Antibody Fv design against a Kingella gp18 domain protein

The target was a Kingella protein containing a cyanophage baseplate Pam3 plug gp18 domain, and the sequence used may cover just one domain.

Target sequence: MLALTLADANDFVIEAELDGAEYALHFAWNDENSYWALGLENADGVMQFEGLRICPNVDILAGLRYLDVPQGVLFCDGEPDRMAFVDERAQMIYAGADDVFV

Starting Fv: VH: EVQLVESGGGVVQPGRSLRLSCAASGFTFRIAYMHWVRQAPGKGLEWVAVIRISESRKYYADSVKGRFTISRDNSKSTLYLQMNNLRAEDTAVYYCARVEFSLDESSGYITMFLAYWGQGTLVTVSS VL: QSVLTQPPSVSAAPGQKVTISCSGSSSNSRDFRVSWYQQLPGTAPKLLIYDNNKRPSGIPDRFSGSKSGTSATLGITGLQTGDEADYYCGTWGDDFIDYVFGGGTKLTVL

The two are predicted to dock like this:
Amino acid sequence: MLALTLADANDFVIEAELDGAEYALHFAWNDENSYWALGLENADGVMQFEGLRICPNVDILAGLRYLDVPQGVLFCDGEPDRMAFVDERAQMIYAGADDVFV
Amino acid sequence: EVQLVESGGGVVQPGRSLRLSCAASGFTFRIAYMHWVRQAPGKGLEWVAVIRISESRKYYADSVKGRFTISRDNSKSTLYLQMNNLRAEDTAVYYCARVEFSLDESSGYITMFLAYWGQGTLVTVSS
Amino acid sequence: QSVLTQPPSVSAAPGQKVTISCSGSSSNSRDFRVSWYQQLPGTAPKLLIYDNNKRPSGIPDRFSGSKSGTSATLGITGLQTGDEADYYCGTWGDDFIDYVFGGGTKLTVL
């Protein structure tokens, strides 16, 4: 498993190597409805999805694996309120092919 | 193949300190969530502490907050529990445990559970 | 969820069925998800059931789990004398940070 390093901003993009491929993850705080929205670009810079609400402890990529996205499990460990990533009360985690998921 | 071996238990007087170790093998230690769980003689299981991937992600039971510190050394694949200001009620067998995750594909929910346990090490606090 | 309640003991004859309950005091977390642990006399706990009703490899199918709301049940059929043990339920706390055990249930096979 890999814990993603997130920025202290309302909108940001991080680059991550997941299962040997590069992705760009877009995080945007929806202030009106109080949630983080996620978007993902593949290695060619093509947006695969955007505006997906991050909920805690669910398989975020469920139903999206027909797109060019990582095939492991991406999830949020903890409640992702506005300051949760900065305060390390929540963490974005990627579990790849060699990780322990039963 | 997964192995967890606790050590460092013994008999100590109240107010003293001990450090427990848990040597891990057979899995990628640096990414594992690790717990300490204790069991007083003739009593049930009591959760003590957790450490996750990040060192800032460590949490404690109320009964041990401020006295116990969980830590890990990923280069040695070893989990630690530093126990300070020991009390008689800390007398217990101490287990380390490794978390596994489950994905329920129908709901998409992820949960954690204590899949592997060490044999335990006994700490006795008596005057 | 800060407390899980189990009966202190249950008993049944060899070959019979027994159930062990585990009740939470709250269901305000996303979903109540329970694991069951078996502790044979003089040994470390062992995972018996995870995610309410799933068996790890090597656990016979006479052990089963179920859940309704904030109440979980471990079922054991075809009881054997080797099933005498303490049984604990466990789950995440309400904040998904800490782990909580039930008080344990001592199973006697008479």
């Amino acid at each position: 498993m890999l814990a993603l390093t997130l920025a202290d901003a309302n909108d940001f993009v991080i680059e991550a190597e997941l299962d040997g491929a590069e992705y760009a993850l877009h995080f945007a705080w929806n202030d009106e409805n109080s949630y983080w929205a996620l978007g993902l670009e593949n290695a060619d810079g093509v947006m695969q999805f955007e505006g997906l609400r991050i909920c805690p402890n669910v398989d975020i990529l469920a139903g999206l694996r027909y797109l060019d996205v990582p095939q492991g499990v991406l999830f949020c460990d903890g409640e992702p309120d506005r300051m949760a990533f900065v305060d390390e009360r929540a963490q974005m985690i990627y579990a790849g092919a060699d990780d322990v998921f039963v | 193949e997964v192995q967890l071996v606790e050590s460092g238990g013994g008999v100590v007087q109240p107010g003293r300190s001990l450090r427990l170790s848990c040597a891990a093998s057979g899995f990628t230690f640096r990414i594992a969530y690790m717990h300490w769980v204790r069991q007083a003689p003739g009593k049930g299981l009591e959760w003590v502490a957790v450490i996750r991937i990040s060192e800032s992600r460590k949490y404690y039971a109320d009964s041990v907050k401020g006295r116990f510190t969980i830590s890990r050394d990923n280069s040695k694949s070893t989990l630690y529990l530093q126990m300070n200001n020991l009390r008689a009620e800390d007398t217990a067998v101490y287990y380390c445990a490794r978390v596994e995750f489950s994905l329920d594909e129908s709901s998409g929910y992820i949960t954690m559970f204590l899949a592997y346990w060490g044999q335990g090490t006994l700490v006795t606090v008596s005057s | 969820q800060s407390v899980l309640t189990q009966p202190p003991s249950v008993s049944a004859a060899p070959g019979q069925k027994v159930t062990i309950s585990c009740s939470g005091s709250s269901s305000n977390s996303r979903d109540f998800r329970v694991s069951w642990y078996q502790q044979l006399p003089g040994t470390a706990p062992k995972l018996l059931i995870y995610d309410n009703n799933k068996r790890p490899s090597g656990i016979p199918d006479r052990f089963s789990g179920s859940k309704s709301g904030t109440s979980a049940t471990l079922g054991i059929t075809g009881l054997q004398t080797g099933d005498e043990a303490d049984y604990y339920c466990g789950t995440w706390g309400d904040d998904f940070i800490d782990y909580v055990f039930g008080g344990g249930t001592k199973l006697t096979v008479l």

The site comprised strand residues including Phe75, Asp77, Gln91 and Ile93, loops around Asn57 and Glu88, and both ends of the chain. Numbering is sequential along each chain; antibody residues carry VH or VL, and unprefixed residues are the target's. All structures and binding effects were computed, not measured, and may be mistaken.

1. VH Tyr33Phe + Arg52Lys ranked better than the starting design and became the current lead. Without its hydroxyl, the ring lost a hydrogen bond to Asp77 but still lay against that residue, and it exchanged contact with Met1 for Ile93. The lysine preserved the salt bridge to Asp77 and also packed against it. A less polar ring may have suited Ile93, but neither change was tested alone.

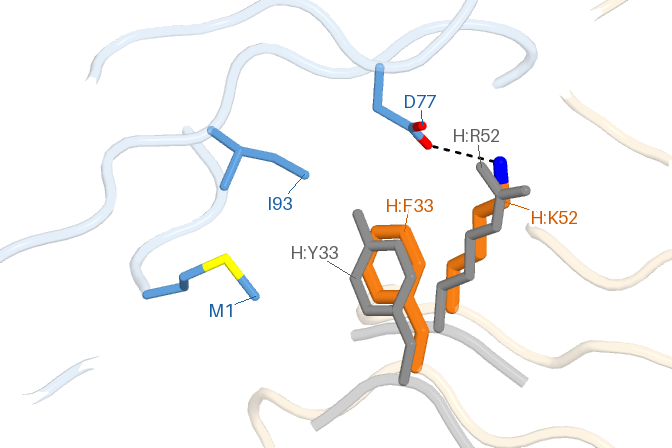
VH Tyr33Phe + Arg52Lys, with old side chains in gray, new ones in orange, and target Met1, Asp77 and Ile93 in blue. Here and below, any dashes link polar atoms that lie close in one sampled model; the text goes by what most predictions agree on, which may be fewer bonds.

2. VL Phe96Tyr was predicted to be harmless but no improvement, and was not kept. Either ring at this CDR-L3 position rested against Asn57, and the added hydroxyl found no hydrogen-bonding partner on the target.

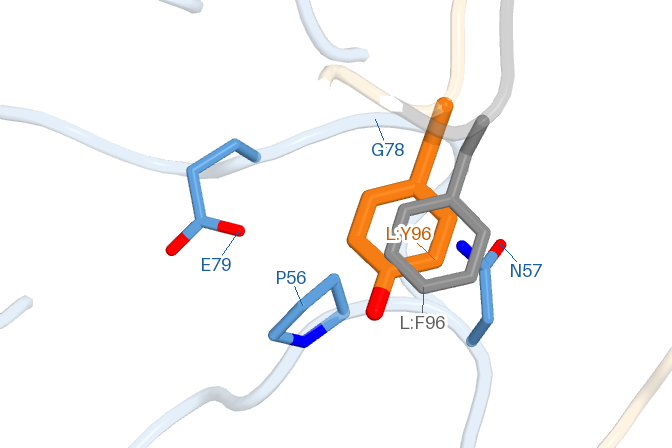
VL Phe96Tyr with target Pro56, Asn57, Gly78 and Glu79.

3. VL Trp92Arg gave a higher predicted affinity and was carried forward. This CDR-L3 tryptophan had touched Asn57 at the start but had no stable contact in the current lead. Arginine hydrogen-bonded to Asn57 and joined VH Lys52 in forming salt bridges to Asp77. That carboxylate apparently favored a positive partner from each chain.

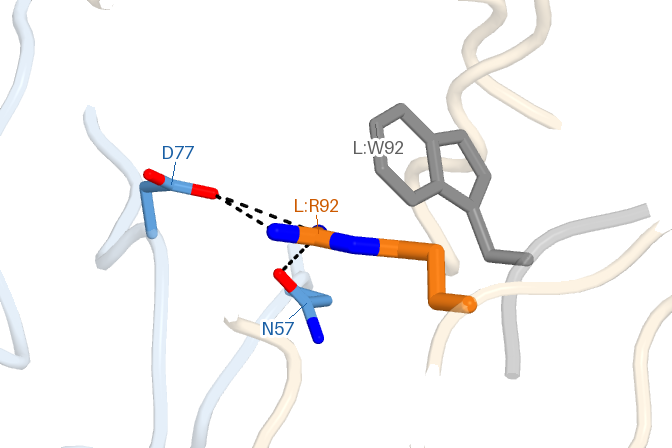
VL Trp92Arg with target Asn57 and Asp77.

4. VH Ile31Asp made a better predicted binder, which became the current lead. The CDR-H1 isoleucine had simply packed against Met1, whereas aspartate did so and also hydrogen-bonded to its backbone. The new bond presumably outweighed the cost of placing a negative charge near Asp99.

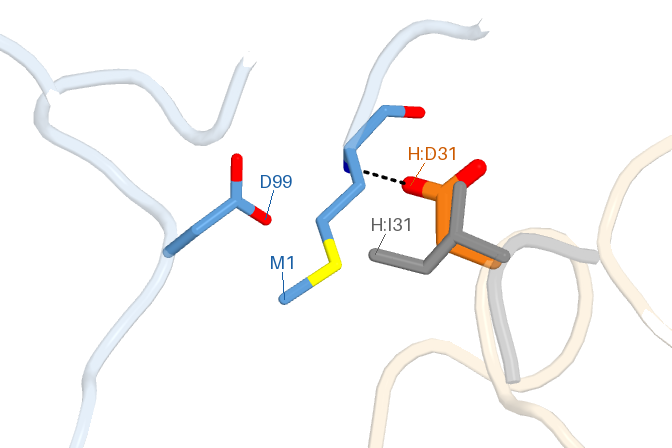
VH Ile31Asp with target Met1 and Asp99.

5. VH Ile110Val ranked about level with the current lead, so isoleucine stayed. Valine maintained the main-chain hydrogen bond from CDR-H3 to Asn57 and the hydrophobic contacts with Val58, Phe75 and target Phe101, adding some packing against Asn57. The smaller branched side chain seemed sufficient for this patch.

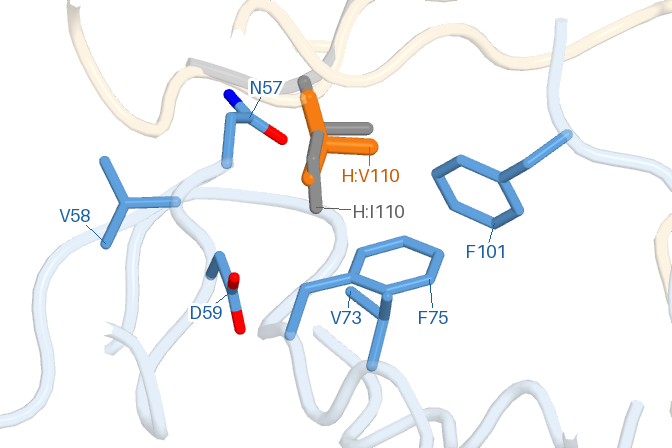
VH Ile110Val with target Asn57, Val58, Phe75 and Phe101.

6. VH Lys52Tyr + Ile110Thr ranked far worse and was discarded. The mutant could not be placed reliably on the target, so its contacts were unknown. Tyrosine removed a charge that had paired with Asp77, and threonine put a hydroxyl where isoleucine had met hydrophobic residues. Either could have been responsible.

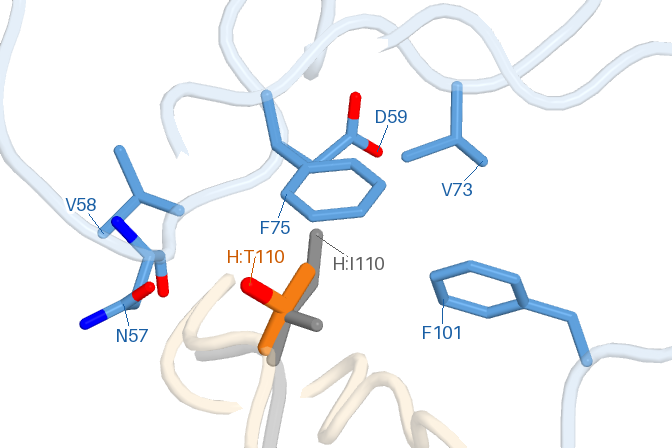
VH Ile110Thr with target Asn57, Val58, Phe75 and Phe101.

7. VH Phe33Asn was predicted to be very harmful and was dropped. The CDR-H1 ring had lain across Asp77 and Ile93, but asparagine only grazed Asp77. VH Ile53 also lost its contacts with Met1 and Ile93, suggesting that the ring had supported the packing of CDR-H2.

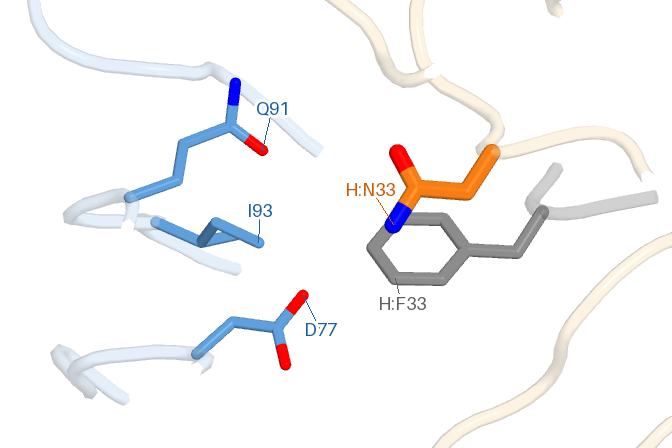
VH Phe33Asn with target Asp77, Gln91 and Ile93.

8. VH Glu100Gln left predicted affinity essentially unchanged and was not adopted. Both side chains, in CDR-H3, leaned on the terminal Val102. The amide added a hydrogen bond to the backbone of Asp99, and the contacts did not explain why this brought no gain.

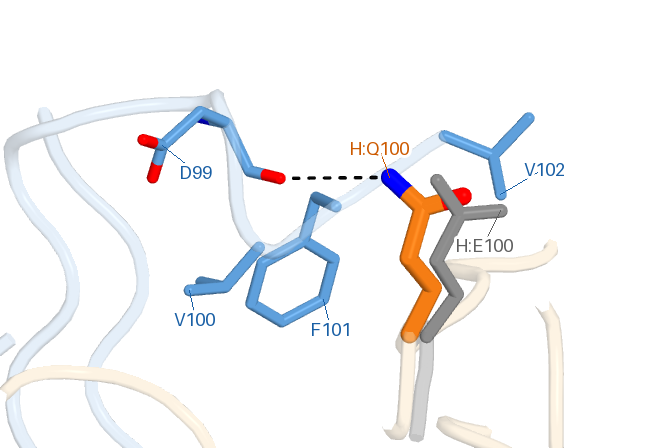
VH Glu100Gln with target Asp99, Val100, Phe101 and Val102.

9. With VH Asp31Trp, predicted affinity was lower, and aspartate was retained. Tryptophan still contacted Met1 but gave up the hydrogen bond to its backbone. Removing the charge near Asp99 did not compensate. As with the original isoleucine, packing alone seemed to be worth less than packing with that bond.

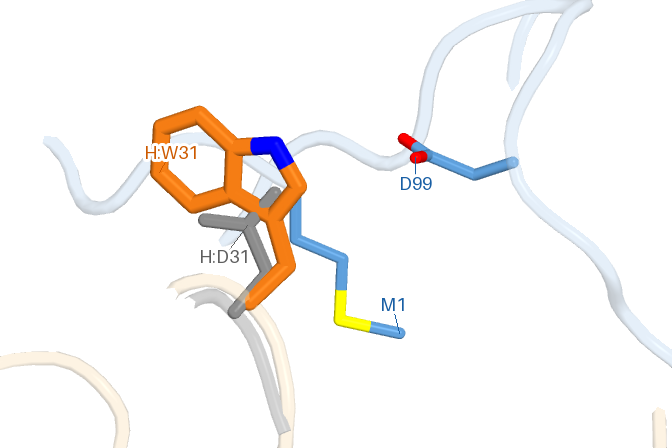
VH Asp31Trp with target Met1 and Asp99.

10. The VH Arg57Gly mutant was a poorer predicted binder and was set aside. From CDR-H2, arginine had hydrogen-bonded to the backbone of Glu88 and Ala90 while lying along Glu88 and Gln91. Glycine offered only a main-chain hydrogen bond to Glu88. New contacts from VH Lys52 and VH Tyr59 apparently could not replace the long side chain.

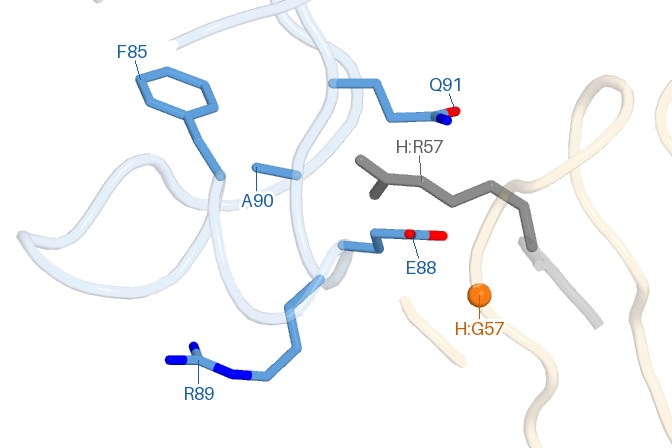
VH Arg57Gly with target Glu88, Arg89, Ala90 and Gln91.

11. VH Asp31Ser + Tyr59Trp ranked about the same, leaving the current lead in place. Serine reproduced both the packing and the hydrogen bond at Met1, with no charge near Asp99. In CDR-H2, tryptophan lost the tyrosine's bond to the Glu88 backbone and only brushed Glu88 and Arg89. A small polar residue may therefore suffice at VH position 31, although opposing effects could have cancelled.

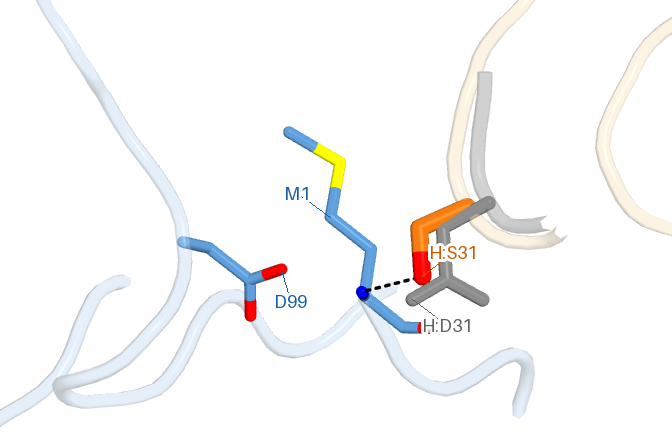
VH Asp31Ser with target Met1 and Asp99.

12. VH Phe33Ile gave a much lower predicted affinity and was rejected. Like asparagine, isoleucine lost Ile93 and scarcely reached Asp77, although this time VH Ile53 held its contacts. Hydrophobicity alone thus appeared insufficient, and the reach and flat face of the ring probably mattered.

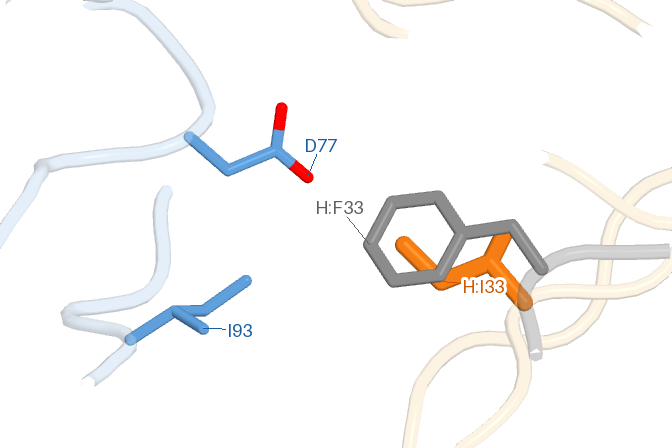
VH Phe33Ile with target Asp77 and Ile93.

13. VL Ile97Gln was predicted to be neutral and was not taken forward. Glutamine turned a marginal CDR-L3 contact with Arg89 into fuller packing, while VH Arg57 traded contacts at Glu88 and Ala90 for bonds to Asp77. The rearrangement brought no evident net benefit.

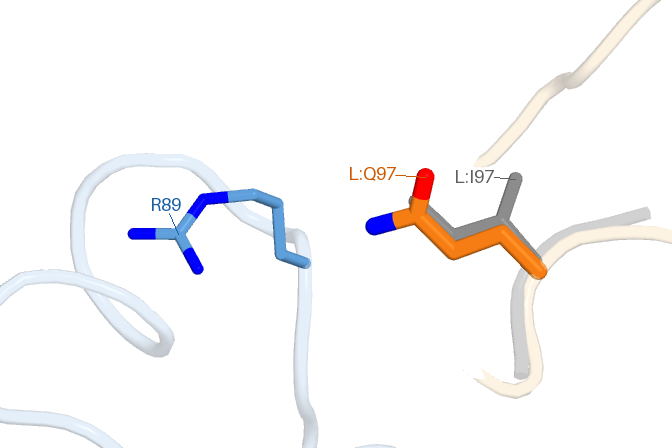
VL Ile97Gln with target Arg89.

14. VH Arg57Gly + VL Arg92Trp produced a far poorer predicted binder, and both arginines stayed. Neither replacement held a stable contact, so the VH arginine's bonds to the Glu88 loop disappeared along with the VL arginine's bonds to Asn57 and Asp77. The drop exceeded that for VH Arg57Gly alone, consistent with a separate contribution from VL Arg92.

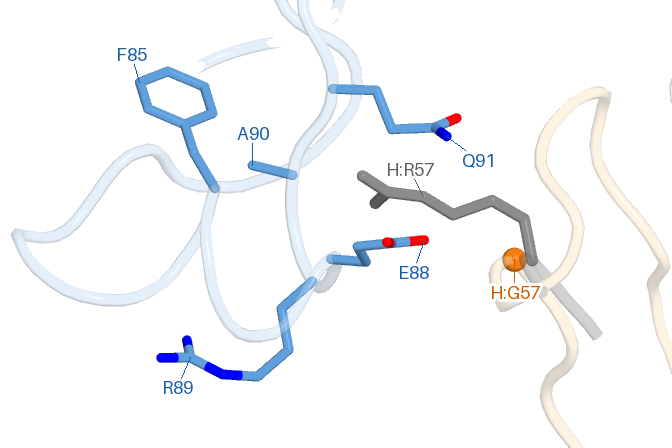
VH Arg57Gly with target Phe85, Glu88, Arg89, Ala90 and Gln91.

15. VH Phe101Leu + Ile110Leu ranked worse and was not kept. VH Leu101 still met Phe75 but lost the ring's packing against Met1 and target Phe101, and its main-chain hydrogen bond moved from Val102 to target Phe101. VH Leu110 kept its bond to Asn57 and reached Val73, but also lost target Phe101. The bond from VH Asp31 to Met1 disappeared too. A looser fit against the target's termini was a plausible cause, though the two changes could not be separated.

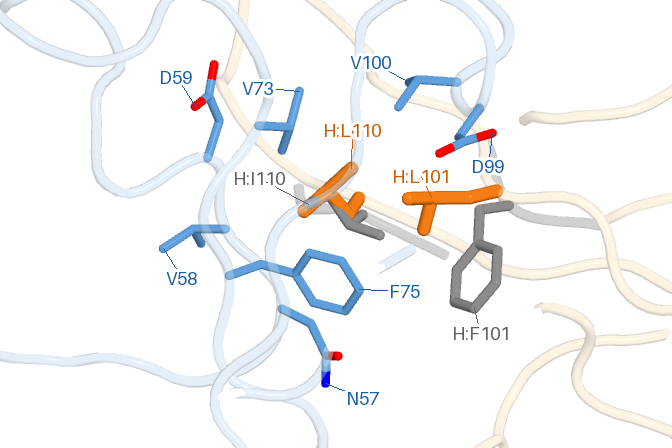
VH Phe101Leu + Ile110Leu with target Asn57, Val58, Val73 and Phe75.

16. VH Asp31Gln + Ser54Arg was predicted to be strongly harmful, and the current lead stood. Glutamine kept the hydrogen bond to the Met1 backbone but no longer packed there. In CDR-H2, arginine exchanged the serine's bond to Gln91 for bonds to Thr5 and the backbone of Ala3. Longer side chains may have fitted poorly, but the contacts did not explain so large a drop or show which change caused it.

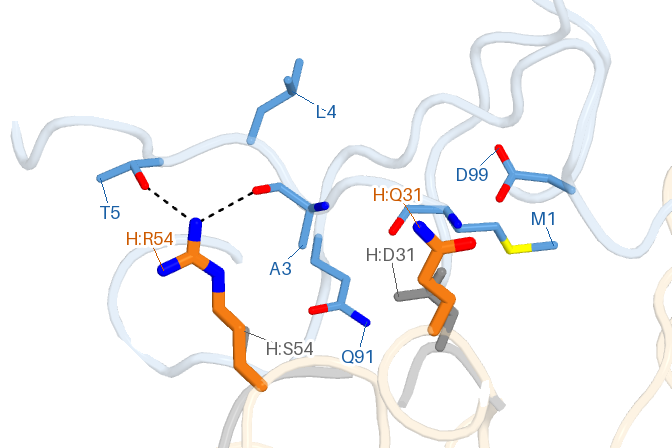
VH Asp31Gln + Ser54Arg with target Met1, Ala3, Thr5 and Gln91.

The best design overall was mutant 4, carrying VH Ile31Asp + Tyr33Phe + Arg52Lys and VL Trp92Arg. It ranked far better than the start, with a confidently predicted interface.

Final Fv: VH: EVQLVESGGGVVQPGRSLRLSCAASGFTFRDAFMHWVRQAPGKGLEWVAVIKISESRKYYADSVKGRFTISRDNSKSTLYLQMNNLRAEDTAVYYCARVEFSLDESSGYITMFLAYWGQGTLVTVSS VL: QSVLTQPPSVSAAPGQKVTISCSGSSSNSRDFRVSWYQQLPGTAPKLLIYDNNKRPSGIPDRFSGSKSGTSATLGITGLQTGDEADYYCGTRGDDFIDYVFGGGTKLTVL

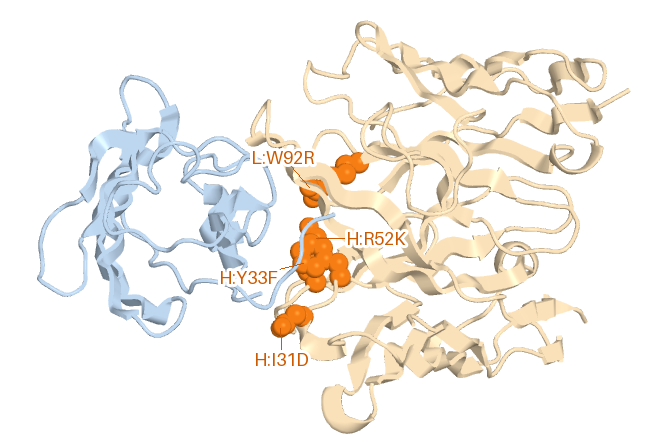
The final complex, with the target in pale blue, the Fv in pale orange, and side chains differing from the start as orange spheres.

The predictions favored positive charges around Asp77, supplied by VH Lys52 and VL Arg92, and a phenylalanine at VH position 33 spanning Asp77 and Ile93. VH position 31 did best with a short polar side chain that both touched Met1 and bonded to its backbone, while VH Arg57 engaged the Glu88 loop. In CDR-H3, the favored arrangement combined main-chain hydrogen bonds with aromatic VH Phe101 and isoleucine or valine at VH position 110, covering Val58, Phe75 and target Phe101.

The predictions argued against removing the ring at VH position 33, placing a bulky hydrophobic residue at VH position 31, or giving up VH Arg57 or VL Arg92. Evidence against the replacements at VH positions 52, 54, 101 and 110 that ranked worse came only from paired changes. Extra contacts at Arg89 or Asp99 brought no predicted gain.